Designing an antibody Fv against a DUF2493 domain-containing protein

The site on this DUF2493 domain-containing protein posed a problem of mixed chemistry. Its mostly helical surface interleaved acidic and basic side chains with small nonpolar patches, so a binder had to bury what it could without stranding charges. All structures and outcomes here were predicted by computation, and none was measured.

Target sequence: MRVLVCGGRHWSDKAPIRNVLNLIPKIEVLIEGEARGADRLAKKVAGKRKIPVKELSAKWDKHGKAAGPIRNRKMLDEGDPDIVLAFHRNLEKSKGTRDMLQKAVSEGVPAAVCRE

Starting Fv: VH: EVQLQQSGPELVQPGASVKISCKTSGYDITFHATHWVKQSHGKSLEWIGGIYVRRDFISYKQSFKDKATLTVDKSSSTAYMELNSLTSEDSAVYYCATQDFHYWGQGTLVTVSA VL: DILLTQSPAILSVSPGERVSFSCRASQSVEVELHWFQQRINGSPRLLIEYASVLLSGIPSRFSGSGSGTDFTLTINSVESEDIADYYCQQQKQNPLTFGSGTKLEIK

Structure prediction before any mutation:
Amino acid sequence: MRVLVCGGRHWSDKAPIRNVLNLIPKIEVLIEGEARGADRLAKKVAGKRKIPVKELSAKWDKHGKAAGPIRNRKMLDEGDPDIVLAFHRNLEKSKGTRDMLQKAVSEGVPAAVCRE
Amino acid sequence: EVQLQQSGPELVQPGASVKISCKTSGYDITFHATHWVKQSHGKSLEWIGGIYVRRDFISYKQSFKDKATLTVDKSSSTAYMELNSLTSEDSAVYYCATQDFHYWGQGTLVTVSA
Amino acid sequence: DILLTQSPAILSVSPGERVSFSCRASQSVEVELHWFQQRINGSPRLLIEYASVLLSGIPSRFSGSGSGTDFTLTINSVESEDIADYYCQQQKQNPLTFGSGTKLEIK
Repeated sequence: MRVLVCGGRHWSDKAPIRNVLNLIPKIEVLIEGEARGADRLAKKVAGKRKIPVKELSAKWDKHGKAAGPIRNRKMLDEGDPDIVLAFHRNLEKSKGTRDMLQKAVSEGVPAAVCRE
Repeated sequence: EVQLQQSGPELVQPGASVKISCKTSGYDITFHATHWVKQSHGKSLEWIGGIYVRRDFISYKQSFKDKATLTVDKSSSTAYMELNSLTSEDSAVYYCATQDFHYWGQGTLVTVSA
Repeated sequence: DILLTQSPAILSVSPGERVSFSCRASQSVEVELHWFQQRINGSPRLLIEYASVLLSGIPSRFSGSGSGTDFTLTINSVESEDIADYYCQQQKQNPLTFGSGTKLEIK
């Protein structure tokens, strides 16, 4: 299973991420966008499980305001996830996490949100 | 080099069906969506739908759900759109495009004569 | 569905002039607004993606700006090869939608 992780830049607790990822028996690759918070914590959790990680960073210097949406498009196109997992306490305050979830749904990729 | 080559123009009678082909090269059609777009004479572009082979998912604009059927033949790297129950309102140029719309087919003119 | 309203329907300008095309969305598309050129008898050609990112191979006289609901395509100094129809498109949500187009005439 190819797993994409996104979420809040201020997400600081590895336990929910570890617990959710442990429910997936075989993770072929973890796809993350190199944002602070959830993305980097998921990378650390995957590293301890020896799960391959595909990193897709936003190019803020090159694309400015468009860097986030471009990176999210690439995460779907190049990452080719089977599922999207979002870790965010309040989606109403995150355009980036909502953008990722909306793109996933629009292309038929299942998504789940973890608020805690 | 990415290329999309569409089948030639069609002149058809009302009530018939037509199947337009879009042969792709330079990329793997199974990992990128193929979009279909309608352009009636002198009018804007209208998205019909997109087919995402890897995900077994097809998204249609609501008005085309009963009009268009999107398929892909992986072995020939060819996308297809079938239009059924043709009327004069279906007369248009139809385009295929890559997922990011960077590449488009040349268009297929469909003329429905009554 | 997100409606894209383009204005004006026709722009008629002399070579070398600066021209701007307007696209207004019925709700925010953030930066997911893209611009296409279509010459007579041609396929659409993507010029600008994500409101302001110029595609490789597109002349630098083309530029785009805006976010949210109001967007502008600008040609700094119009050339005769720019005679075409211009369309905006949103990719924020399905169904993907295009504007009605603006025809550029040179005279």

HC and LC denote the binder's heavy and light chains, each numbered sequentially. Each step applied its swaps to the reference, the best design so far.

Step 1. The swaps were HC F57→Y, in CDR-H2, and LC V53→I, in CDR-L2. HC F57 lay against target E107 and G108, while LC V53 grazed target H63, A66 and I70. With both in place, the binder was predicted to outperform the starting design and became the reference. HC Y57 kept the ring's contacts, and LC I53 settled against target H63. The longer aliphatic side chain may have filled a gap, though neither swap was tested alone.

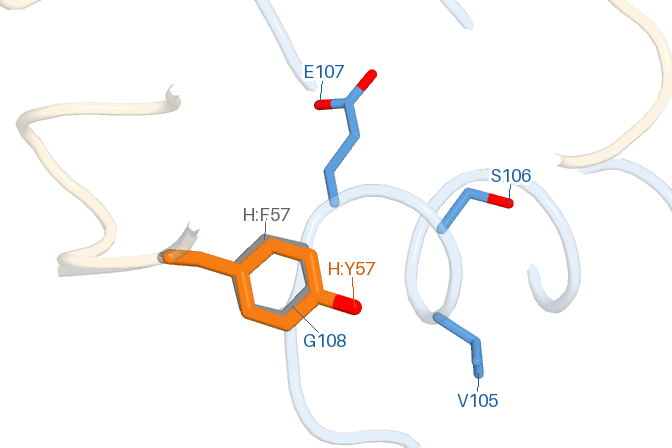
HC F57→Y beside target S106, E107 and G108, with the old side chain gray, the new one orange and target residues blue. The close-ups each come from a single predicted structure, whose polar contacts are dashed; some don't hold up in repeat predictions, and the text doesn't count them.

Step 2. LC E30→P changed a CDR-L1 residue that brushed target K95, and LC K92→R changed a CDR-L3 residue salt-bridged to target D99. The variant likely ranked below the reference as a binder. LC R92 kept the bridge and added a hydrogen bond to target Q102, but LC P30 made no lasting contact. Losing an acid near a lysine, or constraining the loop, may have outweighed the new bond.

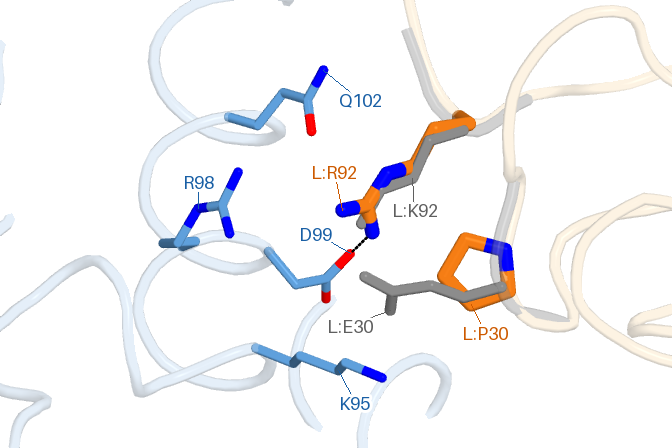
LC K92→R and E30→P with target K95, D99 and Q102.

Step 3. LC Y50→M and I53→Q altered CDR-L2, where the tyrosine covered target A66, P69 and I70 and the isoleucine met target H63. The predicted effect was a large drop in target engagement. No reliable pose emerged. A flexible methionine and a polar glutamine plausibly covered this largely nonpolar patch less well.

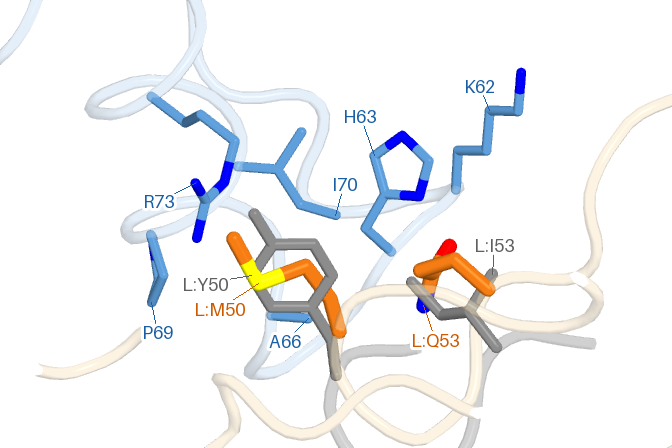
LC Y50→M and I53→Q with target H63, A66, P69 and I70.

Step 4. HC Y52→R, R54→H and R55→Q, all in CDR-H2, came with LC E30→P. HC Y52 had rested on target E107, HC R54 had paired with target D80, and LC E30 had skimmed target K95. HC R55 had bridged to target E107, leaned on V109 and hydrogen-bonded to the L76 backbone. Expected binding was weaker than the reference's. HC R52 formed salt bridges to target D80 and E107, HC H54 and Q55 both hydrogen-bonded to target D80, and LC P30 lost contact. The relocated positive charge may have compensated only partly for the two lost arginines.

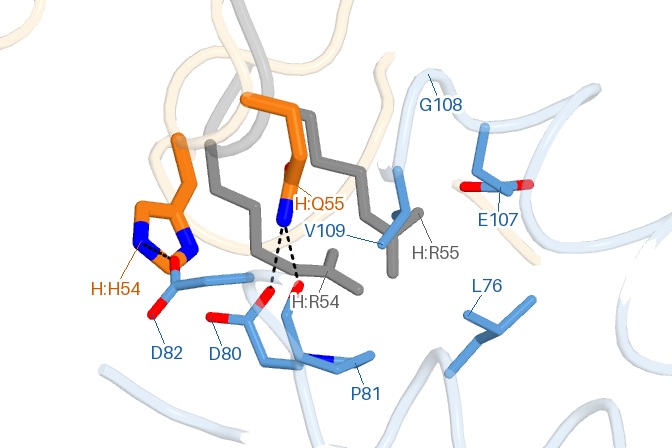
HC R55→Q and R54→H with target L76, D80, D82 and E107.

Step 5. The swaps were HC Y52→N and R55→Y, both facing target E107, and LC V31→D and Y50→W. LC V31 had touched target K65 and A66, beside the patch under LC Y50. The binder's modelled hold loosened sharply, and it could not be placed with confidence. Removing a salt bridge while crowding a nonpolar patch with an acid and a larger ring offered several possible causes.

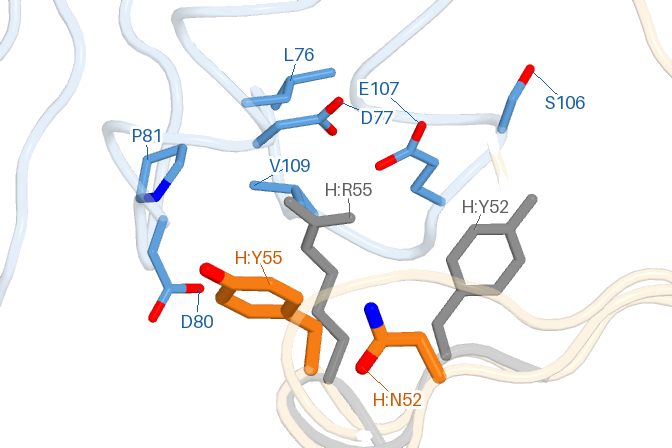
HC R55→Y and Y52→N, overlaid on the reference pose, with target L76, D80 and E107.

Step 6. HC R55→L replaced the arginine contacting target L76, E107 and V109, and HC S59→Q replaced a CDR-H2 serine at the edge of target S106. Predicted binding fell steeply, with no dependable pose. Leucine could supply nonpolar bulk but neither a charge nor a side-chain hydrogen bond, which made it the likelier cause.

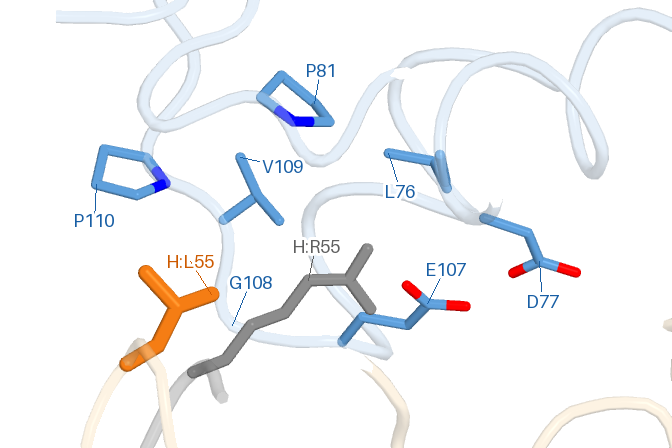
HC R55→L with target L76, E107 and V109.

Step 7. HC R54→S and R55→M replaced the partners of target D80 and E107, respectively. The binder was predicted to underperform the reference by a wide margin, and its placement was uncertain. Unlike step 4, this variant added no arginine elsewhere, so the target's acids probably lacked compensation.

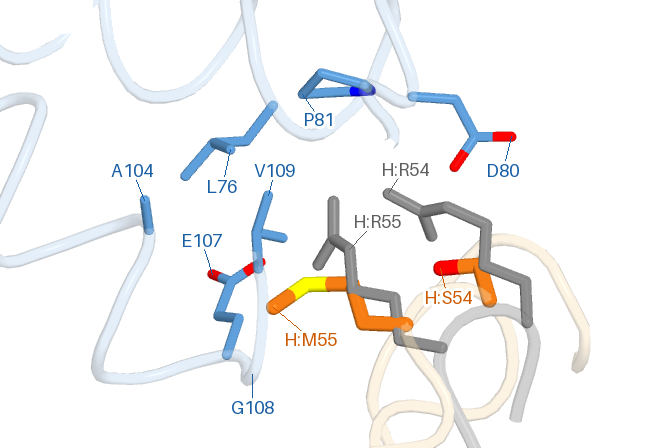
HC R55→M and R54→S, overlaid on the reference pose, with target D80, E107 and V109.

Step 8. LC E30→I and Y50→I put isoleucines at the fringe contact with target K95 and over target A66, P69 and I70. The variant likely ranked far below the reference, and no trustworthy pose was found. Hydrophobicity alone seemed insufficient, perhaps because a branched side chain could not reproduce the ring's broad face.

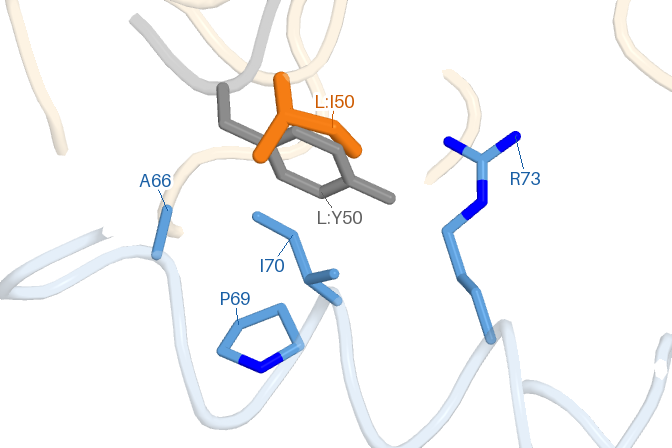
LC Y50→I with target A66, P69, I70 and R73.

Step 9. HC R55→N and S59→G shortened the partner of target E107 and a marginal neighbor of target S106. Modelled engagement was greatly reduced, leaving the pose unresolved. Asparagine lacked arginine's reach and charge, though glycine could also have made the loop more flexible.

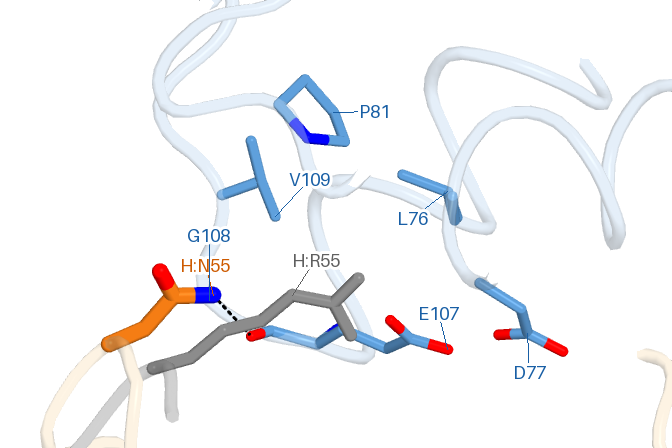
HC R55→N with target L76, E107 and V109.

Step 10. HC F31→I changed a CDR-H1 residue that grazed target D80, and LC Y50→V changed the ring over target A66, P69 and I70. Binding was expected to be weaker than the reference's. HC I31 made no stable contact. LC V50 kept target A66 and I70 but lost P69, which LC V31 picked up, while HC R55 lost its bond to the target L76 backbone. Reduced coverage plausibly contributed, but the contacts did not explain why valine retained a pose when isoleucine had not.

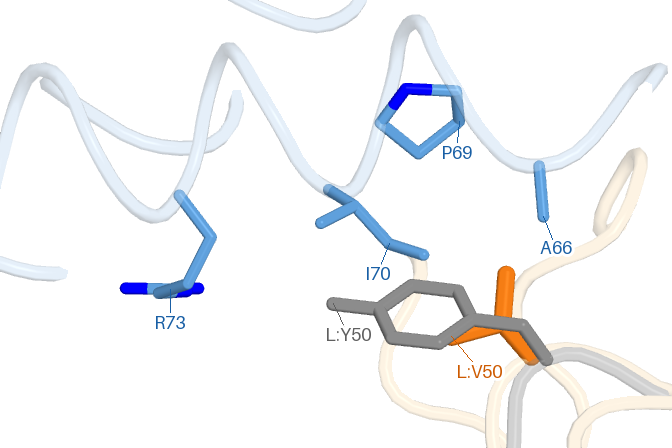
LC Y50→V with target A66, P69 and I70.

Step 11. HC F31→V, at the margin of target D80, accompanied HC Y57→H, over target E107 and G108. The predicted hold was essentially unchanged, and the reference was kept. HC V31 had no persistent contact, while HC H57 preserved the packing and hydrogen-bonded to the target S106 backbone. A smaller flat ring apparently sufficed here.

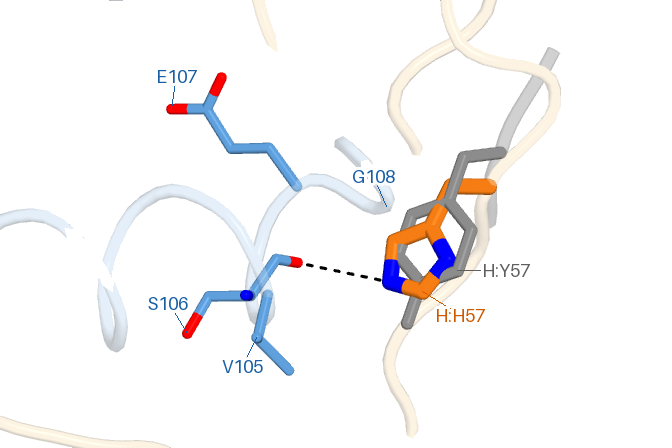
HC Y57→H with target S106, E107 and G108.

Step 12. HC R54→K changed the partner of target D80, and LC I53→V restored the starting residue beside target H63. Computed binding fell. HC K54 retained the packing and salt bridge, whereas LC V53 again only skimmed the target. Together with step 1, this pointed to the lost isoleucine as the likelier cause.

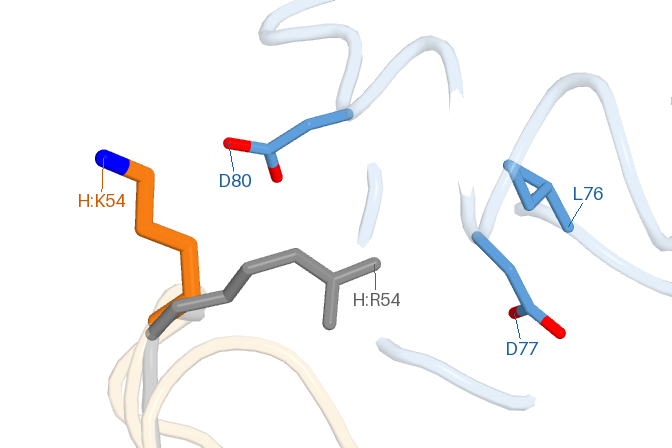
HC R54→K with target L76, D77 and D80.

Step 13. HC Y57→V replaced the ring on target E107 and G108, and LC E30→D shortened the acid that brushed target K95. The binder was predicted to underperform the reference badly and had no reliable pose. Valine probably could not lie across the target's backbone as phenylalanine, tyrosine and histidine had.

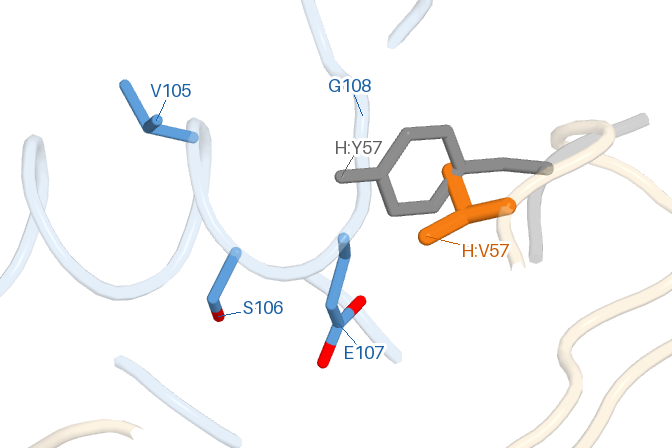
HC Y57→V with target S106, E107 and G108.

Step 14. HC R54→K, opposite target D80, was paired with HC D100→H, at a CDR-H3 position without steady contact. The variant likely ranked above the reference and replaced it. HC K54 kept its bridge, and HC H100 packed against target R73 and D77, hydrogen-bonding to the latter. Target R73 also gained a salt bridge from framework LC E49, plus packing and a hydrogen bond from LC Y50. A few contacts lapsed, including that of HC Q99 with target D77. Since the lysine made no new contact, exchanging an acid for a hydrogen-bond donor near target D77 seemed the likelier source of the gain.

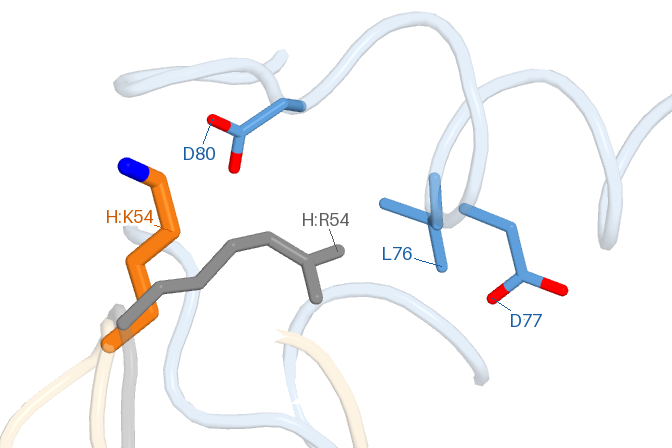
HC R54→K with target L76, D77 and D80.

Step 15. HC Y52→E and Y57→K replaced two rings that lay against target E107, the second also covering G108. Predicted engagement dropped far below the reference's, with no credible placement. The glutamate may have repelled target E107, and lysine offered no flat face for packing.

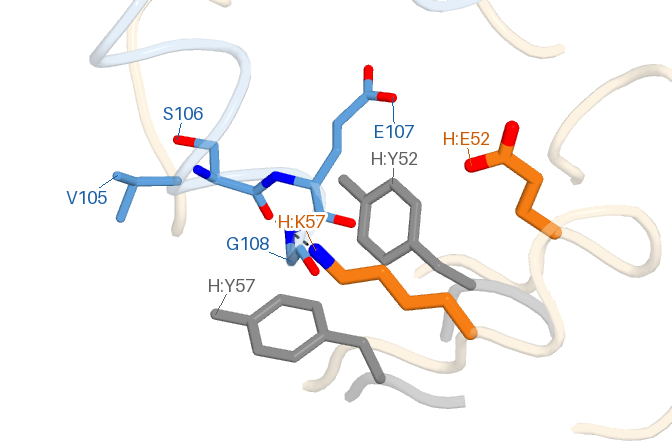
HC Y57→K and Y52→E with target S106, E107 and G108.

Step 16. The swaps were HC V53→P in CDR-H2, LC E30→D, and LC N94→L and L96→Y in CDR-L3. LC E30 and N94 had lightly touched target K95 and S106, respectively, and the other two had no regular contact. Expected binding was stronger, and this variant became the reference. LC D30 salt-bridged to target K95, LC L94 packed against target S106, and LC Y96 grazed it. HC P53 remained out of contact, while HC R55 gained a hydrogen bond to the target E107 backbone. Firmer peripheral contacts may have helped, although no swap was isolated. Tolerance of LC D30 here also implicated HC V57 in step 13.

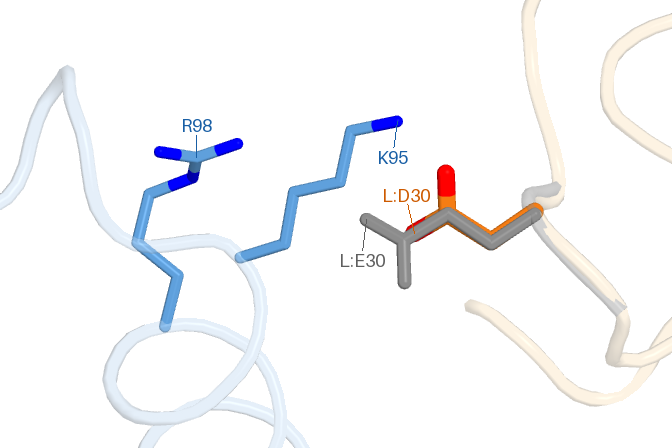
LC E30→D with target K95 and R98.

Step 17. HC Y57→K and LC Y50→G replaced the rings over target S106 to G108 and over target A66, P69, I70 and R73. The modelled hold loosened greatly, and no confident placement remained. Each chain had lost a broad packing surface, and either loss could have been responsible.

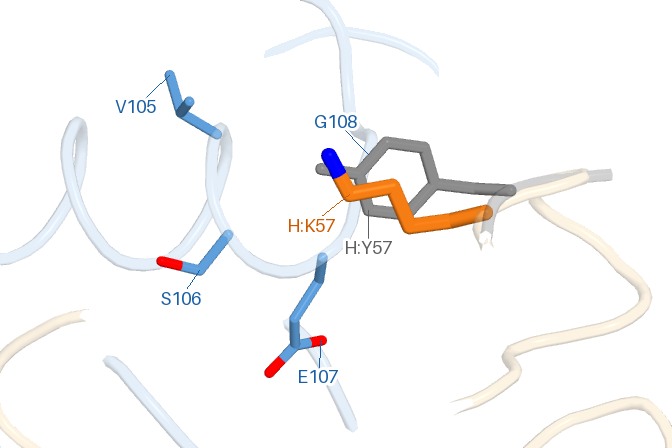
HC Y57→K with target S106, E107 and G108.

The best design was that of step 16, which had a confidently modelled interface and was predicted to bind far better than the start. It carried HC V53→P, R54→K, F57→Y and D100→H, with LC E30→D, V53→I, N94→L and L96→Y.

Final Fv: VH: EVQLQQSGPELVQPGASVKISCKTSGYDITFHATHWVKQSHGKSLEWIGGIYPKRDYISYKQSFKDKATLTVDKSSSTAYMELNSLTSEDSAVYYCATQHFHYWGQGTLVTVSA VL: DILLTQSPAILSVSPGERVSFSCRASQSVDVELHWFQQRINGSPRLLIEYASILLSGIPSRFSGSGSGTDFTLTINSVESEDIADYYCQQQKQLPYTFGSGTKLEIK

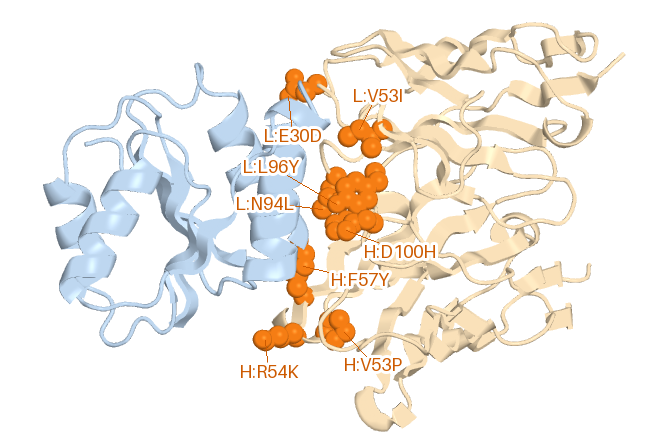
The whole final complex, with the target pale blue, the binder pale orange and side chains differing from the start as orange spheres.

For this target, the predictions favored positive charge opposite its D80 and E107, supplied by lysine or arginine at HC 54 and arginine at HC 55. They favored flat rings at HC 52 and 57 against target E107, and tyrosine at LC 50 across target A66, P69, I70 and R73. Histidine at HC 100 suited the target's R73 and D77 pair. At the edges, the preferred designs had LC I53 on target H63, LC L94 on target S106, and complementary charges, with LC D30 facing target K95 and LC K92 facing target D99.

The predictions disfavored neutral residues at HC 55, any tested replacement of LC Y50 or HC Y52, valine or lysine at HC 57, and proline at LC 30. Because swaps always came in groups, the preferences that recurred, for HC R55, LC Y50 and a ring at HC 57, were the best supported.